# Nanobody variants against a bacterial YdhG-like domain

A leucine in a short loop between two strands lay at the centre of the modelled site on the target, a bacterial YdhG-like domain-containing protein. Around it were a pair of tyrosines, a methionine-bearing loop and the C-terminal helix. All structures and effects described here were predicted, and none was measured.

Target sequence: MLEYLEKLPEKERIALDKLRSQVQSLVPMAEEGLSRGVPFYYYLGKRVVGFRSSKKHLSFFIMDGRVLKDFSDKLETFDHSSTVLRFTADKPLPEALIAQLVRARISEIDHQLTKKT

Starting nanobody (VHH): EVQLVESGGGLVQPGGSLRLSCAASGFDFSNYVMSWVRQAPGKGLEWVAVIFAVLGNTDYVDSVKGRFTISRDNAKKSLYLQMNSLRAEDTAVYYCARVKYKYGDNDLRTIDVRGQGTLVTVSS

Residues were numbered sequentially along each chain, without an antibody numbering scheme. In the starting complex, that leucine, Leu44, was contacted by all three binding loops of the nanobody: CDR1, CDR2 and CDR3. Each design was made from the current lead, initially the starting nanobody, and compared with it.

1. V33A shortened a CDR1 valine that rested against target Leu44. Computed binding went down, and the valine was kept. The alanine made no persistent contact with the target, while binder Leu108 gained contact with target Thr114 and binder Arg109 left target Thr117. A lone methyl group was probably too short to reach the target's leucine.

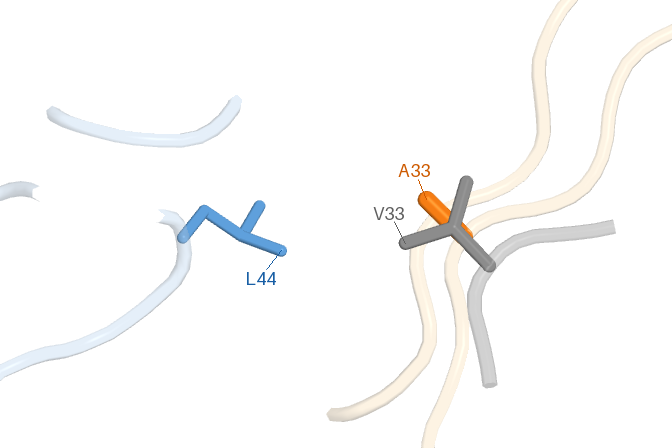
V33A beside target Leu44, with the old side chain in gray, the new one in orange and the target in blue. Only one of the repeated predictions is pictured each time, with dashes for its possible hydrogen bonds; the text counts only contacts that most of the models share.

2. L55H replaced a CDR2 leucine that lay against Ile106 and Ser107 of the target helix. The design ranked far lower and was set aside. It could not be placed reliably on the target, so the histidine's contacts were unknown. A rigid, polar ring may have been a poor substitute for an aliphatic side chain next to an isoleucine.

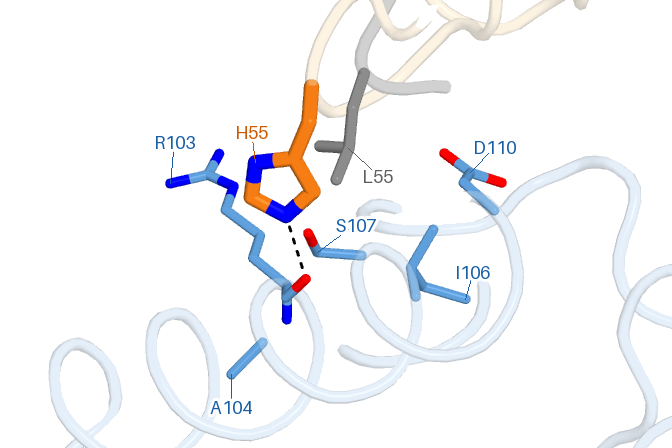
L55H with target Arg103, Ala104, Ile106, Ser107 and Asp110.

3. D59L exchanged a CDR2 aspartate, in contact with target Thr114, for a nonpolar residue of similar shape. Predicted affinity decreased, so the aspartate stayed. The leucine touched target Thr114 and also reached Thr117, and the contacts alone did not explain the decline. This polar edge of the site possibly suited a well-hydrated side chain better.

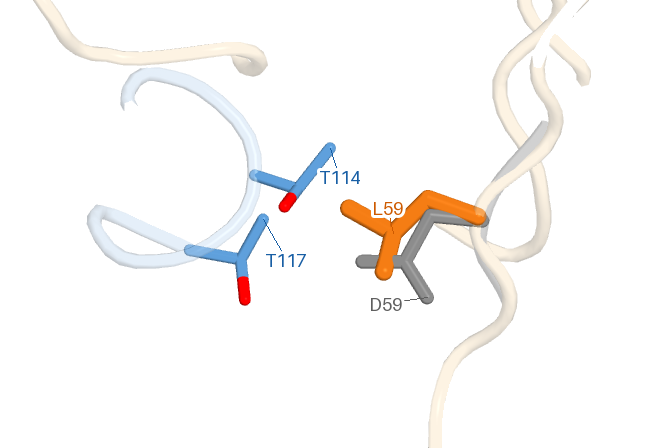
D59L with target Thr114 and Thr117.

4. N106R altered a CDR3 asparagine that lay against target Lys46 and hydrogen-bonded to it. Computed binding was essentially unchanged, and the starting nanobody remained the current lead. The arginine gave up that interaction and only grazed target Lys116, suggesting that the asparagine's hydrogen bond had contributed little. Exposed hydrogen bonds often offer only a small advantage over bonds to water.

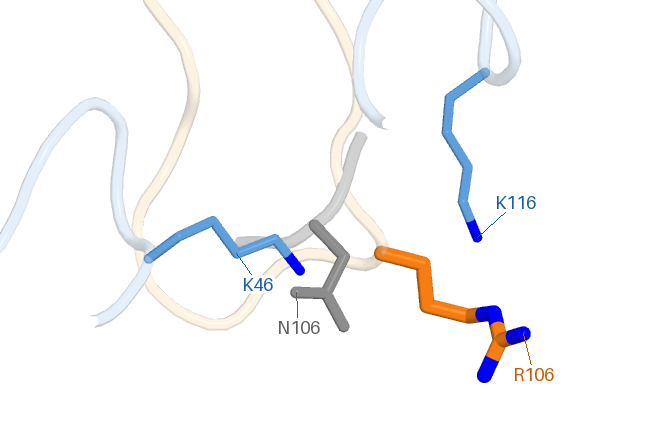
N106R with target Lys46 and Lys116.

5. Y103R/D107N changed two CDR3 residues: a tyrosine that contacted target Tyr42 and an aspartate that just brushed target Lys116. The pair was expected to enhance affinity, and this design became the current lead. Binder Arg103 had no stable partner, but Asn107 settled against target Lys116, and binder Tyr101 gained a hydrogen bond to the backbone of target Leu44. The loop may have seated itself better as a whole, although neither mutation could be credited separately.

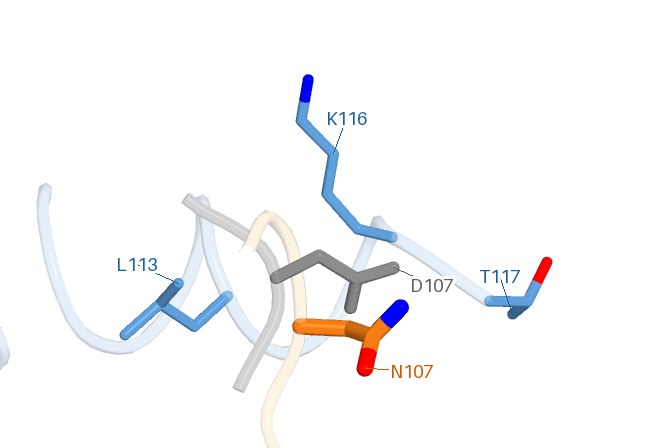
D107N with target Leu113, Lys116 and Thr117.

6. L108D put a carboxylate in place of a CDR3 leucine that leaned on target Leu113. Predicted affinity increased, and the mutation was carried forward. The aspartate itself scarcely reached target Thr117. However, binder Arg103 now contacted target Tyr42 and Gly45, and the backbone of binder Gly104 hydrogen-bonded to target Lys46. Binder Tyr101 lost its hydrogen bond to target Leu44 and its contact with Gly45. The benefit was probably indirect, arising from a shift of CDR3 against the target's strands.

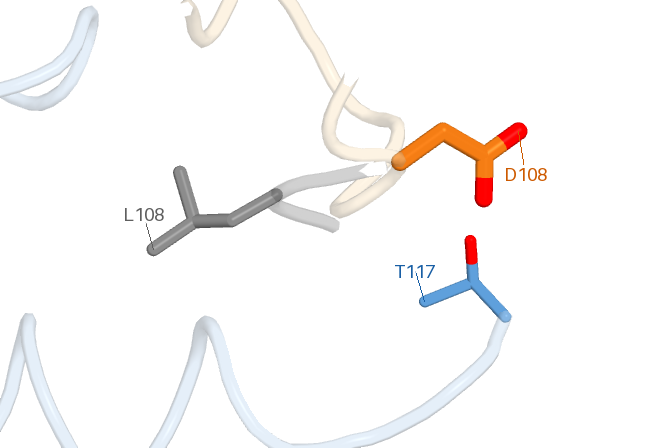
L108D near target Thr117, with the previous binder superimposed on the new pose.

7. N31F/G104Y introduced aromatic rings at a CDR1 asparagine that touched target Met29 and at the CDR3 glycine whose backbone bonded to target Lys46. This design ranked lower, and neither mutation was kept. Binder Phe31 covered target Pro28 as well as Met29, whereas Tyr104 lacked the backbone hydrogen bond and only skimmed target Tyr42 and Gly45. Glycine may have allowed a loop shape that tyrosine disfavored, but the two effects were not separated.

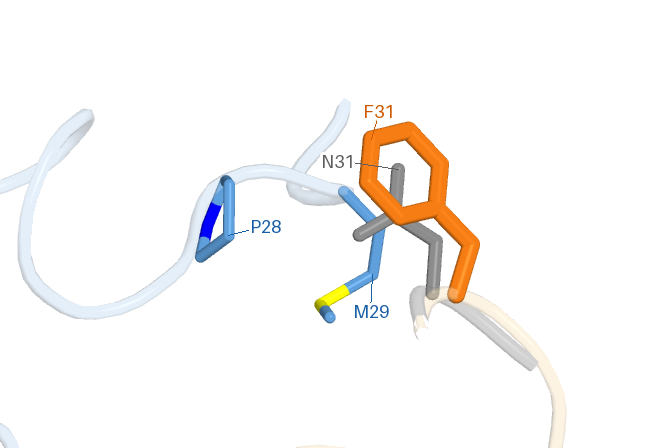
N31F with target Pro28 and Met29.

8. V54Y enlarged a CDR2 valine nestled among target Met29, Tyr43 and Ile106. Computed binding went down sharply, leaving the current lead in place. The tyrosine had the same partners, but binder Leu55 lost contact with target Ile106, and binder Asn57 lost its hydrogen bond to target Asp110. The ring was probably too large for the space and pushed neighbouring CDR2 residues away from the helix.

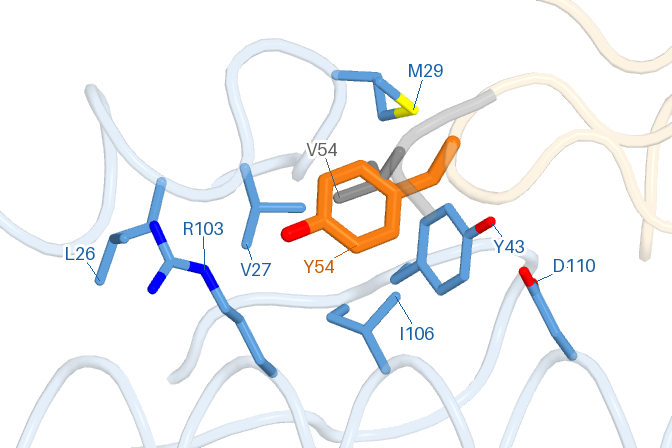
V54Y among target residues including Met29, Tyr43, Ile106 and Asp110.

9. A53P substituted proline for a CDR2 alanine that made only glancing contact with target Met29 and Tyr43. A large increase in predicted affinity made this design the current lead. The proline fitted against both residues and formed a backbone hydrogen bond to target Tyr43, which binder Val54 no longer contacted. Its ring likely filled space that alanine had left open, and its restricted backbone may have held the carbonyl in position to accept the bond.

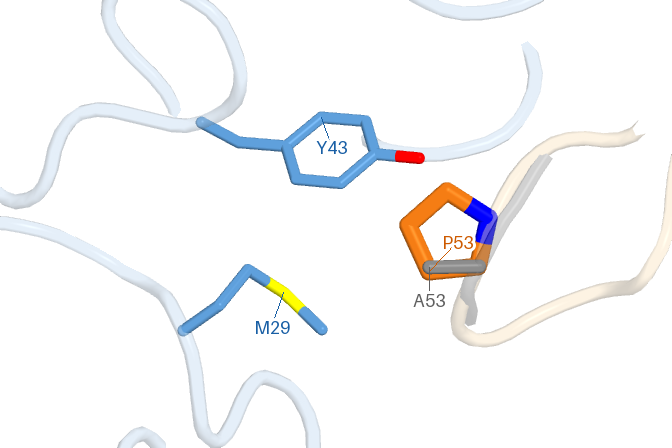
A53P with target Met29 and Tyr43.

10. Y101R replaced the CDR3 tyrosine that spanned target Leu44 and Leu113. The mutation was expected to reduce affinity greatly and was dropped. The arginine found no lasting contact. Binder Gly104 also lost its hydrogen bond to target Lys46, and binder Asn107 lost both its packing against target Gln112 and its bond to that residue's backbone. A charged side chain was presumably ill suited to the two leucines, and without the ring as an anchor CDR3 appeared to loosen.

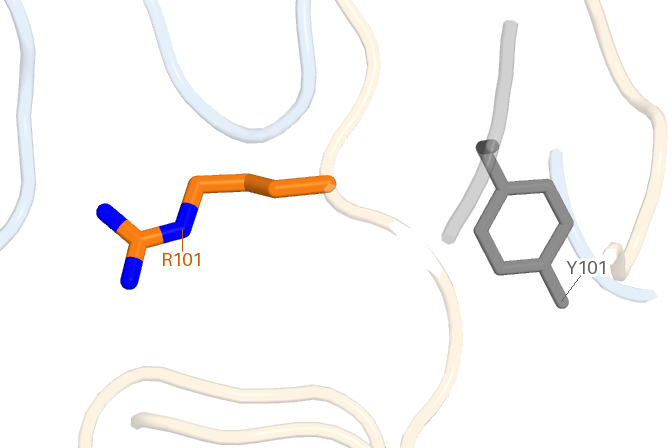
Y101R, with the previous binder superimposed on the new pose and no target residue near enough to be drawn.

11. F52V placed a smaller hydrophobic residue at the CDR2 phenylalanine that contacted target Leu44, Asp110, Leu113 and Thr114. The design ranked far lower, and the phenylalanine was retained. Of those partners, the valine reached only Asp110. Binder Pro53 lost its contact with target Met29 and its hydrogen bond to Tyr43, although binder Val54 regained contact with that tyrosine. Hydrophobicity alone seemed insufficient without the reach to bridge the target's central loop and helix.

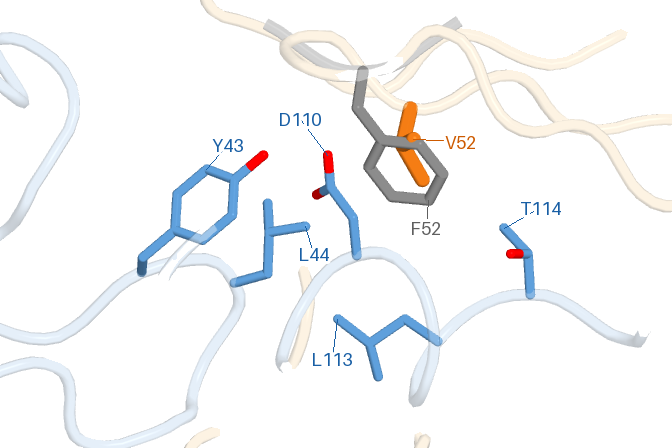
F52V with target Tyr43, Leu44, Asp110, Leu113 and Thr114.

12. Y101F/R103K made two conservative exchanges in CDR3. In the current lead, the tyrosine lay on target Leu44 and Leu113, while the arginine contacted target Tyr42 and Gly45 and formed a salt bridge with Glu31. Predicted affinity stayed about level, and the pair was not adopted. Both new residues preserved the packing, but the lysine did not form the salt bridge. Unless opposing effects cancelled, neither the tyrosine's hydroxyl nor the salt bridge appeared to add much.

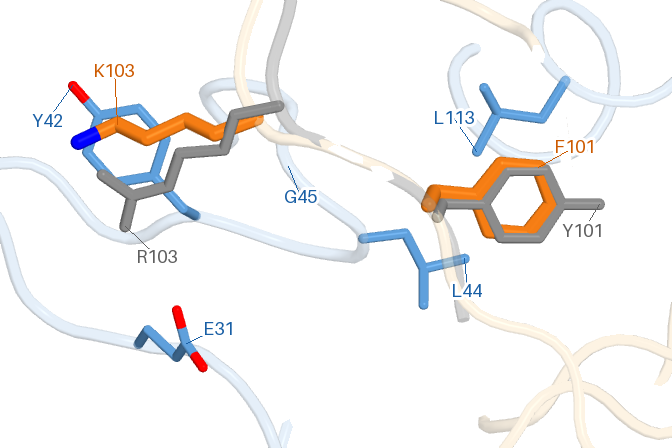
Y101F/R103K with target Glu31, Tyr42, Leu44, Gly45 and Leu113.

13. V54Y/D108A changed the CDR2 valine, by then in contact with target Val27, Met29 and Ile106, and the CDR3 aspartate at the fringe of target Thr117. Computed binding went down steeply, and both mutations were discarded. Binder Tyr54 contacted target Val27, Pro28 and Tyr43 and hydrogen-bonded to the Met29 backbone, while binder Ala108 had no consistent partner. Binder Pro53 lost its contact with target Met29 and its bond to Tyr43, and binder Asn107 lost its bond to target Gln112. As in design 8, crowding by the tyrosine was a likely cause, though D108A may have contributed.

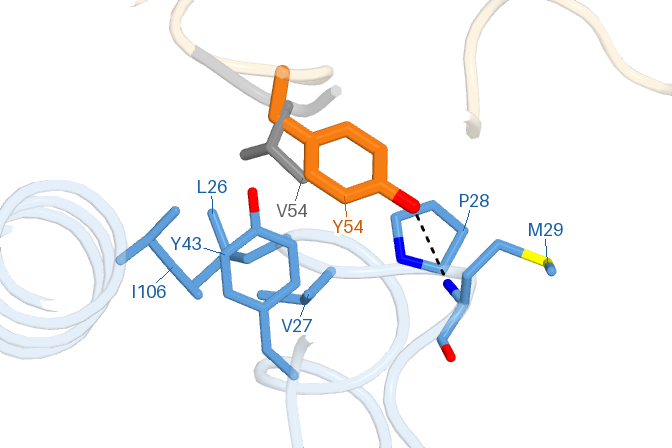
V54Y with target Leu26, Val27, Pro28, Met29, Tyr43 and Ile106.

14. F52S introduced a small polar residue where the CDR2 phenylalanine met target Leu44, Asp110, Leu113 and Thr114. Predicted affinity decreased greatly, and the current lead stood. The serine touched target Leu113 and hydrogen-bonded to Asp110. Binder Leu55 left target Ile106 for Asp110, bonding to it through its own backbone, and binder Val54 regained target Tyr43. Binder Pro53 again lost its Met29 contact and Tyr43 hydrogen bond. The added polar interactions apparently could not replace the broad surface of the ring.

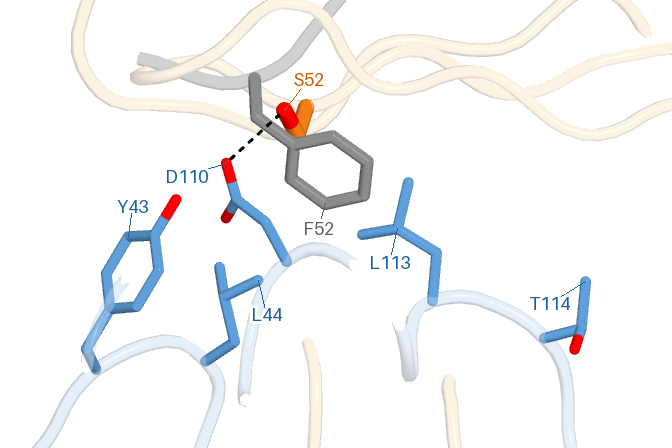
F52S with target Tyr43, Leu44, Asp110, Leu113 and Thr114.

15. N106G removed the side chain of a CDR3 asparagine that now only brushed target Lys46. The design ranked about level with the current lead and was not carried forward. The glycine hydrogen-bonded to the same lysine through its backbone. Together with design 4, this suggested that the side chain at binder position 106 mattered little.

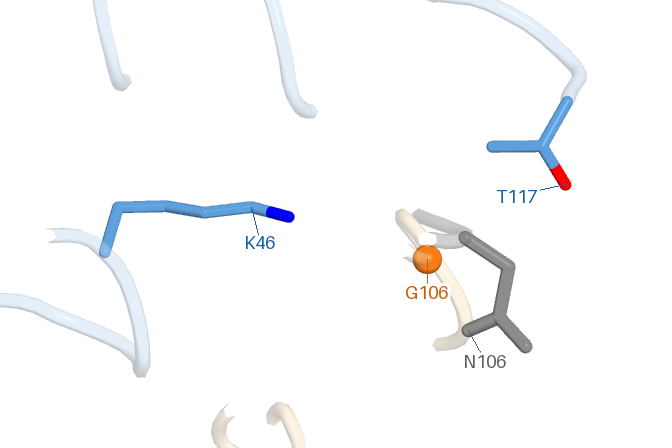
N106G with target Lys46 and Thr117.

16. N107D restored the starting aspartate in place of a CDR3 asparagine that contacted target Gln112, Leu113 and Thr117 and bonded to the Gln112 backbone. No appreciable change in affinity was expected, and the asparagine stayed. The aspartate formed a salt bridge with target Lys46, hydrogen-bonded to Gln112 and still touched Leu113. One set of polar interactions seemed to substitute for another. This hinted that Y103R had mattered more in design 5, although the surrounding sequence had since changed.

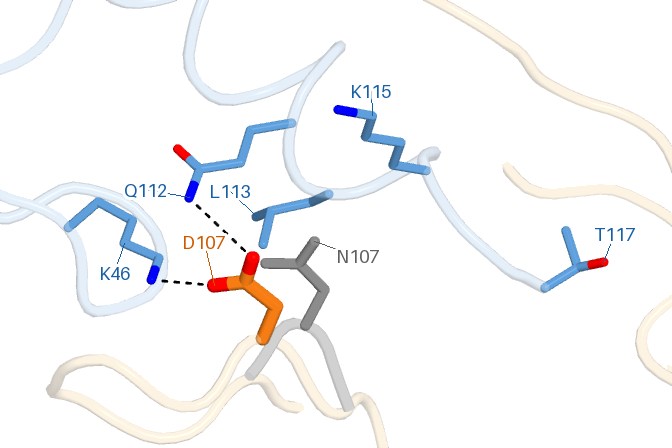
N107D with target Lys46, Gln112, Leu113, Lys115 and Thr117.

The best design overall was design 9, which carried A53P/Y103R/D107N/L108D. It ranked far higher than the starting nanobody, and its interface was predicted with confidence.

Final nanobody: EVQLVESGGGLVQPGGSLRLSCAASGFDFSNYVMSWVRQAPGKGLEWVAVIFPVLGNTDYVDSVKGRFTISRDNAKKSLYLQMNSLRAEDTAVYYCARVKYKRGDNNDRTIDVRGQGTLVTVSS

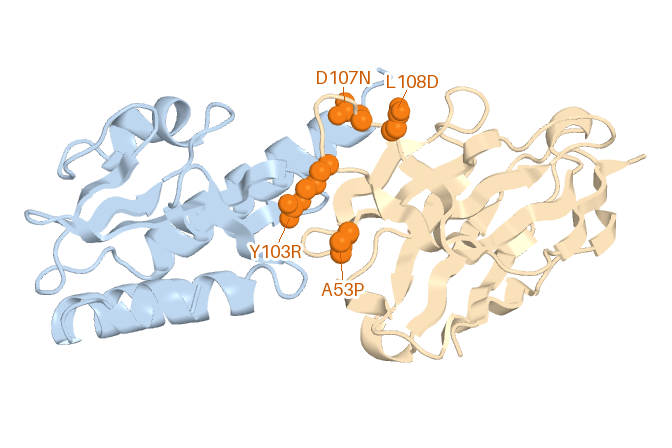
The whole final complex, with the target in pale blue, the binder in pale orange and the side chains of A53P/Y103R/D107N/L108D as orange spheres.

Taken together, the predictions favored aromatic rings at binder positions 52 and 101, both lying against target Leu44 and Leu113. Phenylalanine was preferred at 52, while either tyrosine or phenylalanine appeared to serve at 101. Around these rings they favored closely fitting nonpolar residues: binder Val33 against target Leu44, Pro53 against target Met29 and Tyr43, and Val54 and Leu55 against target Ile106.

At the rim, the predictions favored polar residues, with aspartate preferred to leucine at binder positions 59 and 108. The highest-ranked design also placed binder Arg103 over target Tyr42 and made hydrogen bonds from binder Asn57 to target Asp110 and from binder Gly104 to target Lys46, although none of these was tested alone. Binder positions 106 and 107 tolerated the alternatives tried.

The changes to avoid, according to the predictions, were smaller residues at binder positions 33 and 52, a bulky ring at 54, histidine at 55 and arginine at 101. Designs that disturbed this central packing ranked lower even when they gained new hydrogen bonds.